# Fitting a nanobody to a helical face of a MarR family regulator

A surface that mixes nonpolar and charged side chains poses a chemical problem: a binder must cover the hydrocarbon without stripping water from charges it cannot pair. The site on this target, a MarR family DNA-binding transcriptional regulator, was such a surface, formed by a helix and neighbouring loops. All structures and binding effects here were a prediction model's presumably reasonable guesses, and none was measured.

Target sequence: MDYSLEQSVGFMLGLTHRKTSALLAAQFKPYDITTEQFSVLFNVVRKEGVNQKEMAGFVFKDQPTTARIIDLLEKKGWVERRTSDQDRRAYLLYPTKDGKALIDVLVPIEREMNKKLAEGIPEDQMEAFKHTLSLINHNL

Starting nanobody: QLQLVESGGGLVQAGGSLRLSCTASGSADILGWFRQGPGKEREFVAYIEFQDGSTYYADSVKGRFTISRDNAKNTLYLQMNSLKSEDTAVYYCAAFIFKGGALIVWGKGTRVTVSS

Structure prediction before any mutation:
Amino acid sequence: MDYSLEQSVGFMLGLTHRKTSALLAAQFKPYDITTEQFSVLFNVVRKEGVNQKEMAGFVFKDQPTTARIIDLLEKKGWVERRTSDQDRRAYLLYPTKDGKALIDVLVPIEREMNKKLAEGIPEDQMEAFKHTLSLINHNL
Amino acid sequence: QLQLVESGGGLVQAGGSLRLSCTASGSADILGWFRQGPGKEREFVAYIEFQDGSTYYADSVKGRFTISRDNAKNTLYLQMNSLKSEDTAVYYCAAFIFKGGALIVWGKGTRVTVSS
């Protein structure tokens, strides 16, 4: 009879996202890095040689916000910009040696959080859930 | 400022063992080992968190290598057992200090050669 907003997929995703984001942010605070900075740095390490526009797409942020994060990571010595051989007016993003080492240390922390999220949930159910999330993202 | 001094590298036969040491002149939030093999990029091996002593290992060394720390001597160890030729590398000690902005201090490295 009554509509339940709390049972809608959009609301449930938003609530779960806020809770998991807060948990990860607390886990990263001792390491002087935000979850947004971690996300950008992680993608720079995995996708060496992409430009800022491509990076904004990977982390689902506008280009000015992404540029500000990249500026901060460059200032911290974790990311560097290089001129493209194919287009000398484009800058490509590369991790520094320190940026790579930092990601190697932080990834286990994120991995442990994900183990806690999945505690008590069968592996096949978690895999089905991740697949469903991918299908939902495709509709957006 | 923070100094890291590695020792214990050398030549060892496949299947053998070697223990690396790294002495730190000060404290760090994380101490760890990285390595760089011939023609490869530097890669993570293992680390230990100072605060709770938690240890983490790369999949390639899990079960063969053991990281440990002697707090009284401010020394990090890496016990390497069942060594393989692919373990040949320069091994680097690294210290992570996060207070006041992240800082990573690297040792000069110690060479490990595993012969068949």

Residues were numbered sequentially along each chain, without an antibody numbering scheme. The target's helical face ran from Lys97 to Glu112, with Tyr31, Asp32 and Trp78 in loops alongside. The binder met it with framework residues and its three variable loops, CDR1 to CDR3. Each mutant carried one substitution in the binder and was compared with the reference, the best design up to that point.

## CDR3 and its neighbouring loops

Introducing Ile104 to Lys into CDR3 greatly decreased the binder's predicted affinity. Isoleucine had rested against target Asp98, whereas the mutant could not be placed reliably on the target. Lysine might seem a natural partner for aspartate, but the contact probably depended on nonpolar packing that a flexible, charged side chain could not reproduce.

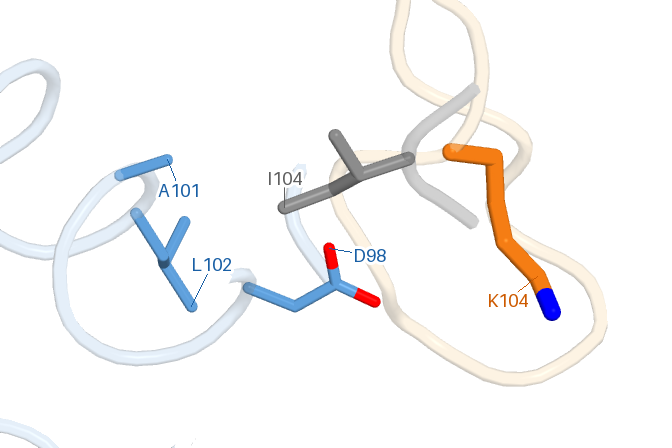
Ile104 to Lys, with the old side chain in gray, the new one in orange, and target Asp98, Ala101 and Leu102 in blue. In every panel, a dashed line is a polar contact in that particular model; the description keeps to bonds found in a majority of the models.

Once Leu103 to Lys was made next door, the binder was predicted to bind more tightly, and this mutant became the reference. Leucine had made no lasting contact, and lysine only grazed target Trp78. However, the backbone of binder Ala102 gained a hydrogen bond to target Asp32, so the benefit may have come through the shape of the loop.

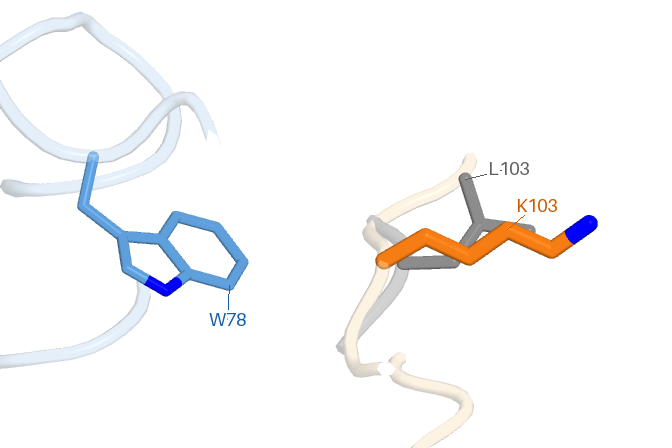
Leu103 to Lys, shown with target Trp78.

Against the target, Ile30 to Val in CDR1 made for a worse predicted binder. Valine, one carbon smaller, still met target Tyr31 and Val105. Elsewhere, binder Ala102 lost its hydrogen bond to target Asp32, and binder Ile104 lost contact with target Trp78, suggesting that the smaller side chain altered how CDR3 settled.

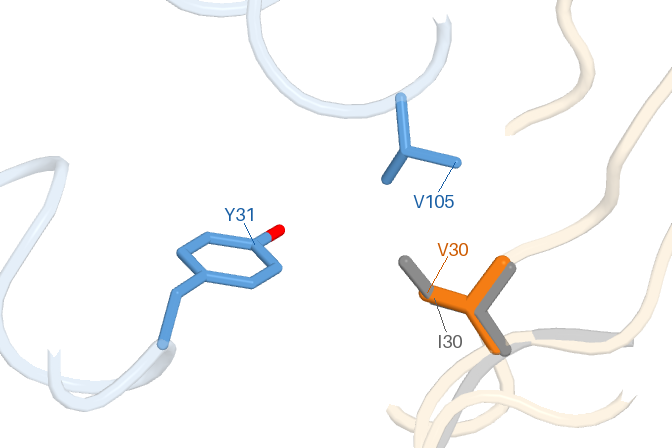
Ile30 to Val, shown with target Tyr31 and Val105.

Introducing Gln51 to Ser into CDR2 left the computed affinity about the same, and glutamine stayed. Neither side chain engaged the target consistently, so exchanging one polar group for another probably mattered little.

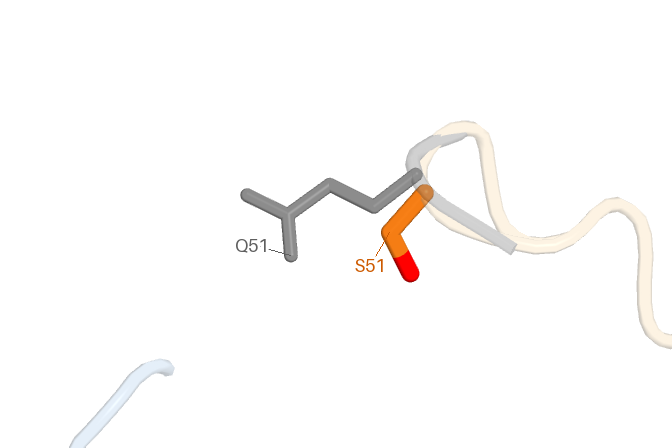
Gln51 to Ser, with no target residue close enough to draw.

With Lys103 to Thr in CDR3, the binder was expected to bind much as before, and lysine was kept. The light touch on target Trp78 disappeared, as did binder Ile104's packing on that ring. The backbone hydrogen bond to target Asp32 passed from binder Ala102 to Gly101, an exchange that may have preserved the loop's hold.

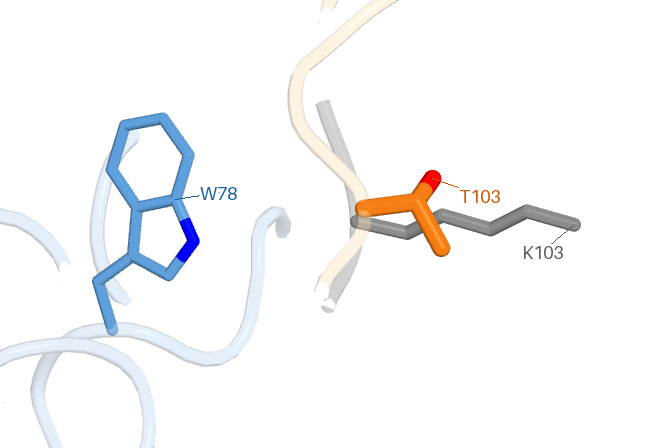
Lys103 to Thr, shown with target Trp78.

Leu31 to Met in CDR1 made for a better binder in the model and joined Lys103 in the reference. Neither residue made steady contact with the target, although binder Phe34 regained the packing on target Asp104 seen in the starting design. Flexible methionine may have eased the binder's internal packing, but no direct contact explained the gain.

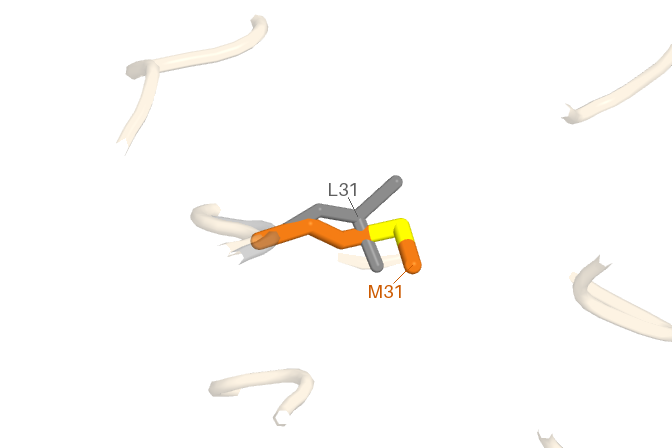
Leu31 to Met, with no target residue close enough to draw.

Introducing Gly101 to Glu into CDR3 decreased the predicted affinity. Glycine had brushed target Asp32, while glutamate found no stable partner. A carboxylate near that aspartate may have been repelled, or the loop may have needed glycine's backbone freedom.

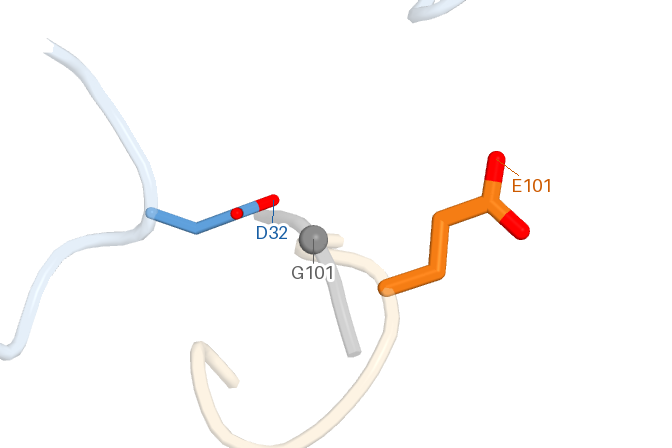
Gly101 to Glu, shown with target Asp32.

## Side chains around target Tyr31 and Trp78

Once Ile30 to Phe was made in CDR1, the binder was predicted to bind far more loosely. Isoleucine had lain against target Tyr31, and the mutant had no dependable bound arrangement. Together with the valine result, this suggested a space that suited isoleucine's size and could not take a rigid ring.

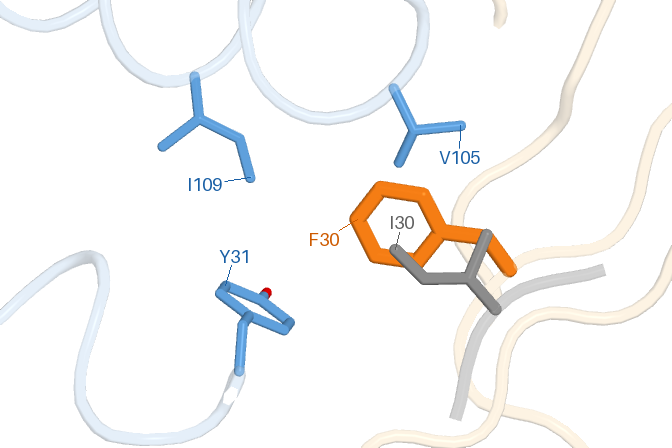
Ile30 to Phe, shown with target Tyr31, Val105 and Ile109.

Ala102 to Ile in CDR3 made for a far worse predicted binder. Alanine had packed against target Trp78, while isoleucine also reached target Tyr31, Asp32 and Leu102. Meanwhile, binder framework residue Arg42 lost its packing on target Lys97. The added contacts probably reflected crowding, with the branched side chain disturbing the fit elsewhere.

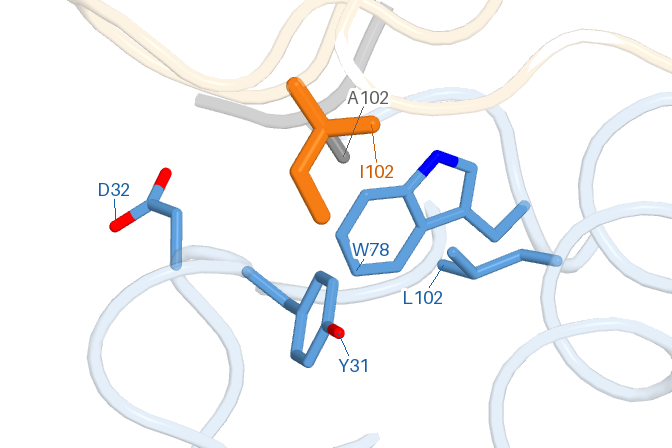
Ala102 to Ile, shown with target Tyr31, Asp32, Trp78 and Leu102.

Introducing Phe98 to Leu into CDR3 lowered the modelled affinity. Phenylalanine had spanned target Tyr31 and Leu102, linking loop and helix. Leucine kept only the tyrosine contact, and binder Ala102 came away from target Trp78. The smaller side chain apparently lacked the necessary reach.

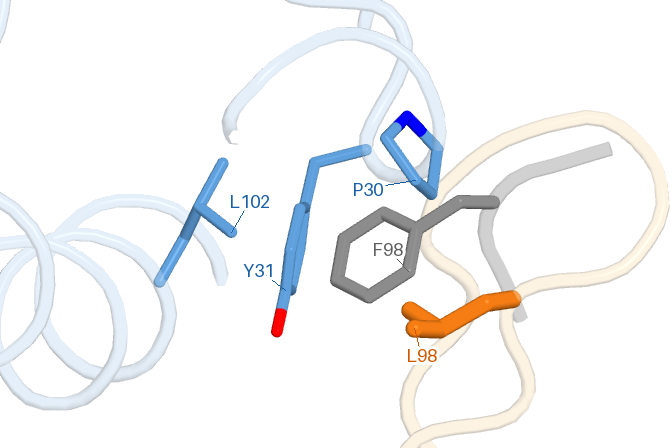
Phe98 to Leu, shown with target Pro30, Tyr31 and Leu102.

With Phe98 to Trp, the binder was expected to bind more loosely. Tryptophan kept the contacts with target Tyr31 and Leu102, but binder Glu49 lost its hydrogen bond to that tyrosine. The larger ring may have nudged its neighbours out of place, so reach alone seemed insufficient.

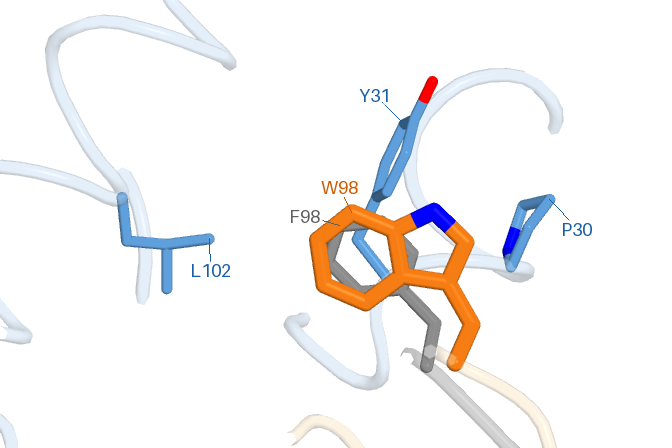
Phe98 to Trp, shown with target Pro30, Tyr31 and Leu102.

## CDR3 against the target helix

Phe96 to Trp made for a far worse binder in the model. The phenyl ring had sat on target Ala101 and Val105, small nonpolar residues one helical turn apart. No convincing placement emerged for the mutant, perhaps because the broader indole could not fit between the two proteins.

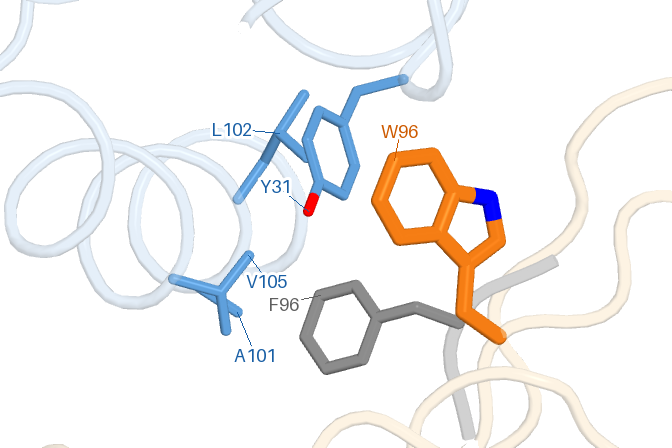
Phe96 to Trp, laid onto the earlier design's pose, with target Tyr31, Ala101, Leu102 and Val105.

Introducing Phe96 to Gln sharply decreased the predicted affinity. The binder docked differently, with glutamine against target Tyr31 instead of Ala101 and Val105. A polar amide was probably a poor cover for that patch, whose side chains offered no hydrogen bonds.

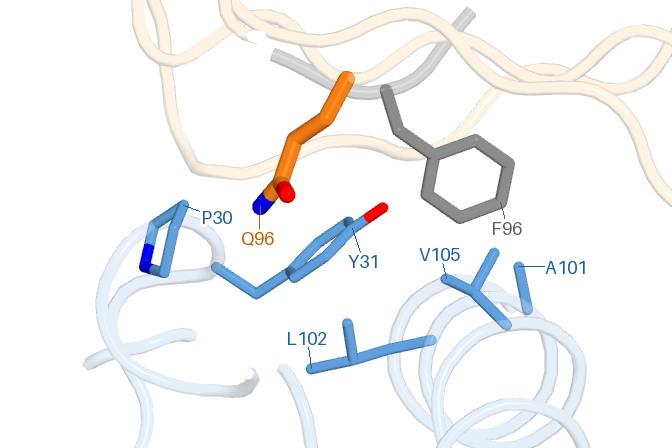
Phe96 to Gln, shown with target Pro30, Tyr31, Ala101, Leu102 and Val105.

Once Phe96 to Leu was made, the binder was computed to bind far more loosely. Without the ring on target Ala101 and Val105, the complex could not be modelled with confidence. Because leucine is also nonpolar, the position appeared to need phenylalanine's size and flat shape as well as its hydrophobicity.

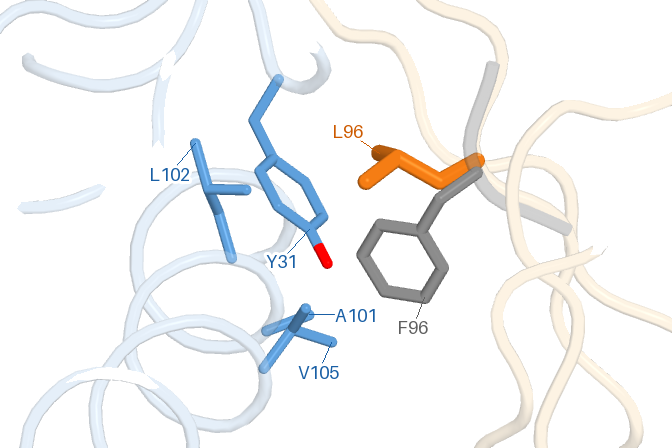
Phe96 to Leu, shown with target Tyr31, Ala101, Leu102 and Val105.

Ile104 to Trp made for a much worse predicted binder. Isoleucine had leaned on target Asp98, but tryptophan left the binding arrangement uncertain. Both a charged chain and a bulky ring had now fared badly here, suggesting a need for compact nonpolar packing.

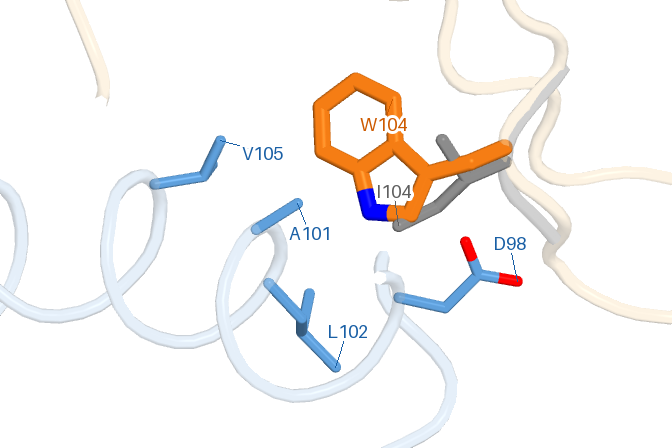
Ile104 to Trp, shown with target Asp98, Ala101, Leu102 and Val105.

## CDR2 beside target Pro108 and Ile109

Introducing Glu49 to Ile into CDR2 increased the predicted affinity, and the substitution was carried into the reference. Glutamate had formed a hydrogen bond with target Tyr31, whereas isoleucine packed against target Ile109. Partly burying a carboxylate costs favourable interactions with water, so the nonpolar contact may have been worth more than the hydrogen bond it replaced.

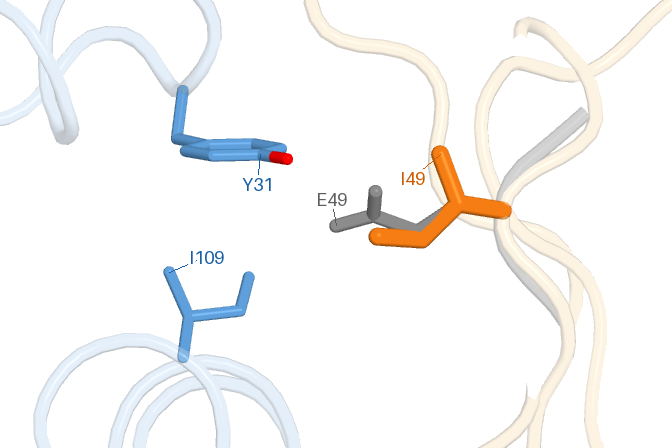
Glu49 to Ile, shown with target Tyr31 and Ile109.

With Tyr56 to Glu, just past CDR2, the binder was predicted to bind about as before, and tyrosine remained. Both side chains lay against target Pro108. Glutamate's methylene groups apparently served this contact about as well as an aromatic ring.

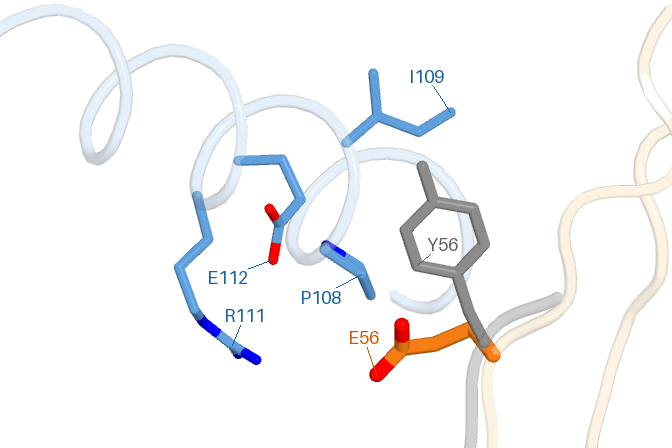
Tyr56 to Glu, shown with target Pro108, Ile109, Arg111 and Glu112.

## The whole interface

The best design in the series combined Leu31 to Met, Glu49 to Ile and Leu103 to Lys. It was predicted to be a far better binder than the start, with moderate confidence in its modelled interface.

Final nanobody: QLQLVESGGGLVQAGGSLRLSCTASGSADIMGWFRQGPGKEREFVAYIIFQDGSTYYADSVKGRFTISRDNAKNTLYLQMNSLKSEDTAVYYCAAFIFKGGAKIVWGKGTRVTVSS

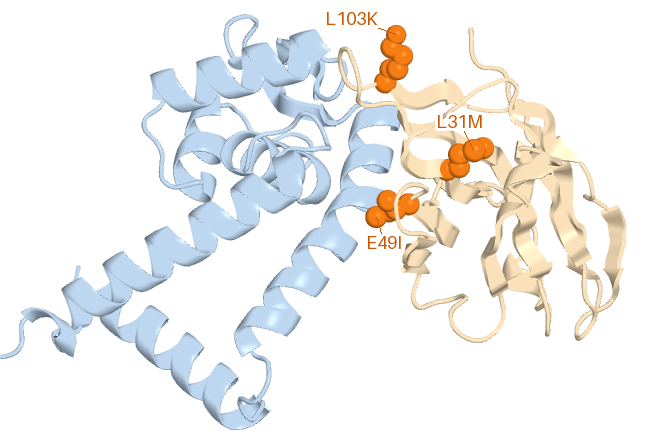
The final complex, with the target in pale blue, the binder in pale orange, and side chains that differ from the start as orange spheres.

Several framework contacts appeared in both the starting and final models but were never tested by substitution. Binder Phe34, Phe44, Tyr47 and Trp106 lined the target helix, with Tyr47 hydrogen bonded to the backbone of target Val105 and Trp106 to target Asp98. Binder Glu41 formed a salt bridge with target Lys100.

Overall, the predictions favored closely sized nonpolar side chains over target Tyr31, Ala101, Leu102, Val105 and Ile109. On the binder, that meant phenylalanine at 96 and 98 and isoleucine at 30 and 49, with another isoleucine at 104 against target Trp78 and Asp98. They also favored keeping binder Gly101 and Ala102 small beside target Asp32. Away from the main contacts, methionine was preferred at binder position 31 and lysine or threonine at 103, while 51 and 56 tolerated the polar replacements tried. The changes to avoid in the binder were added bulk at 30, 96, 98, 102 or 104, smaller side chains at 30, 96 or 98, an amide at 96, a positive charge at 104, and a carboxylate at 101.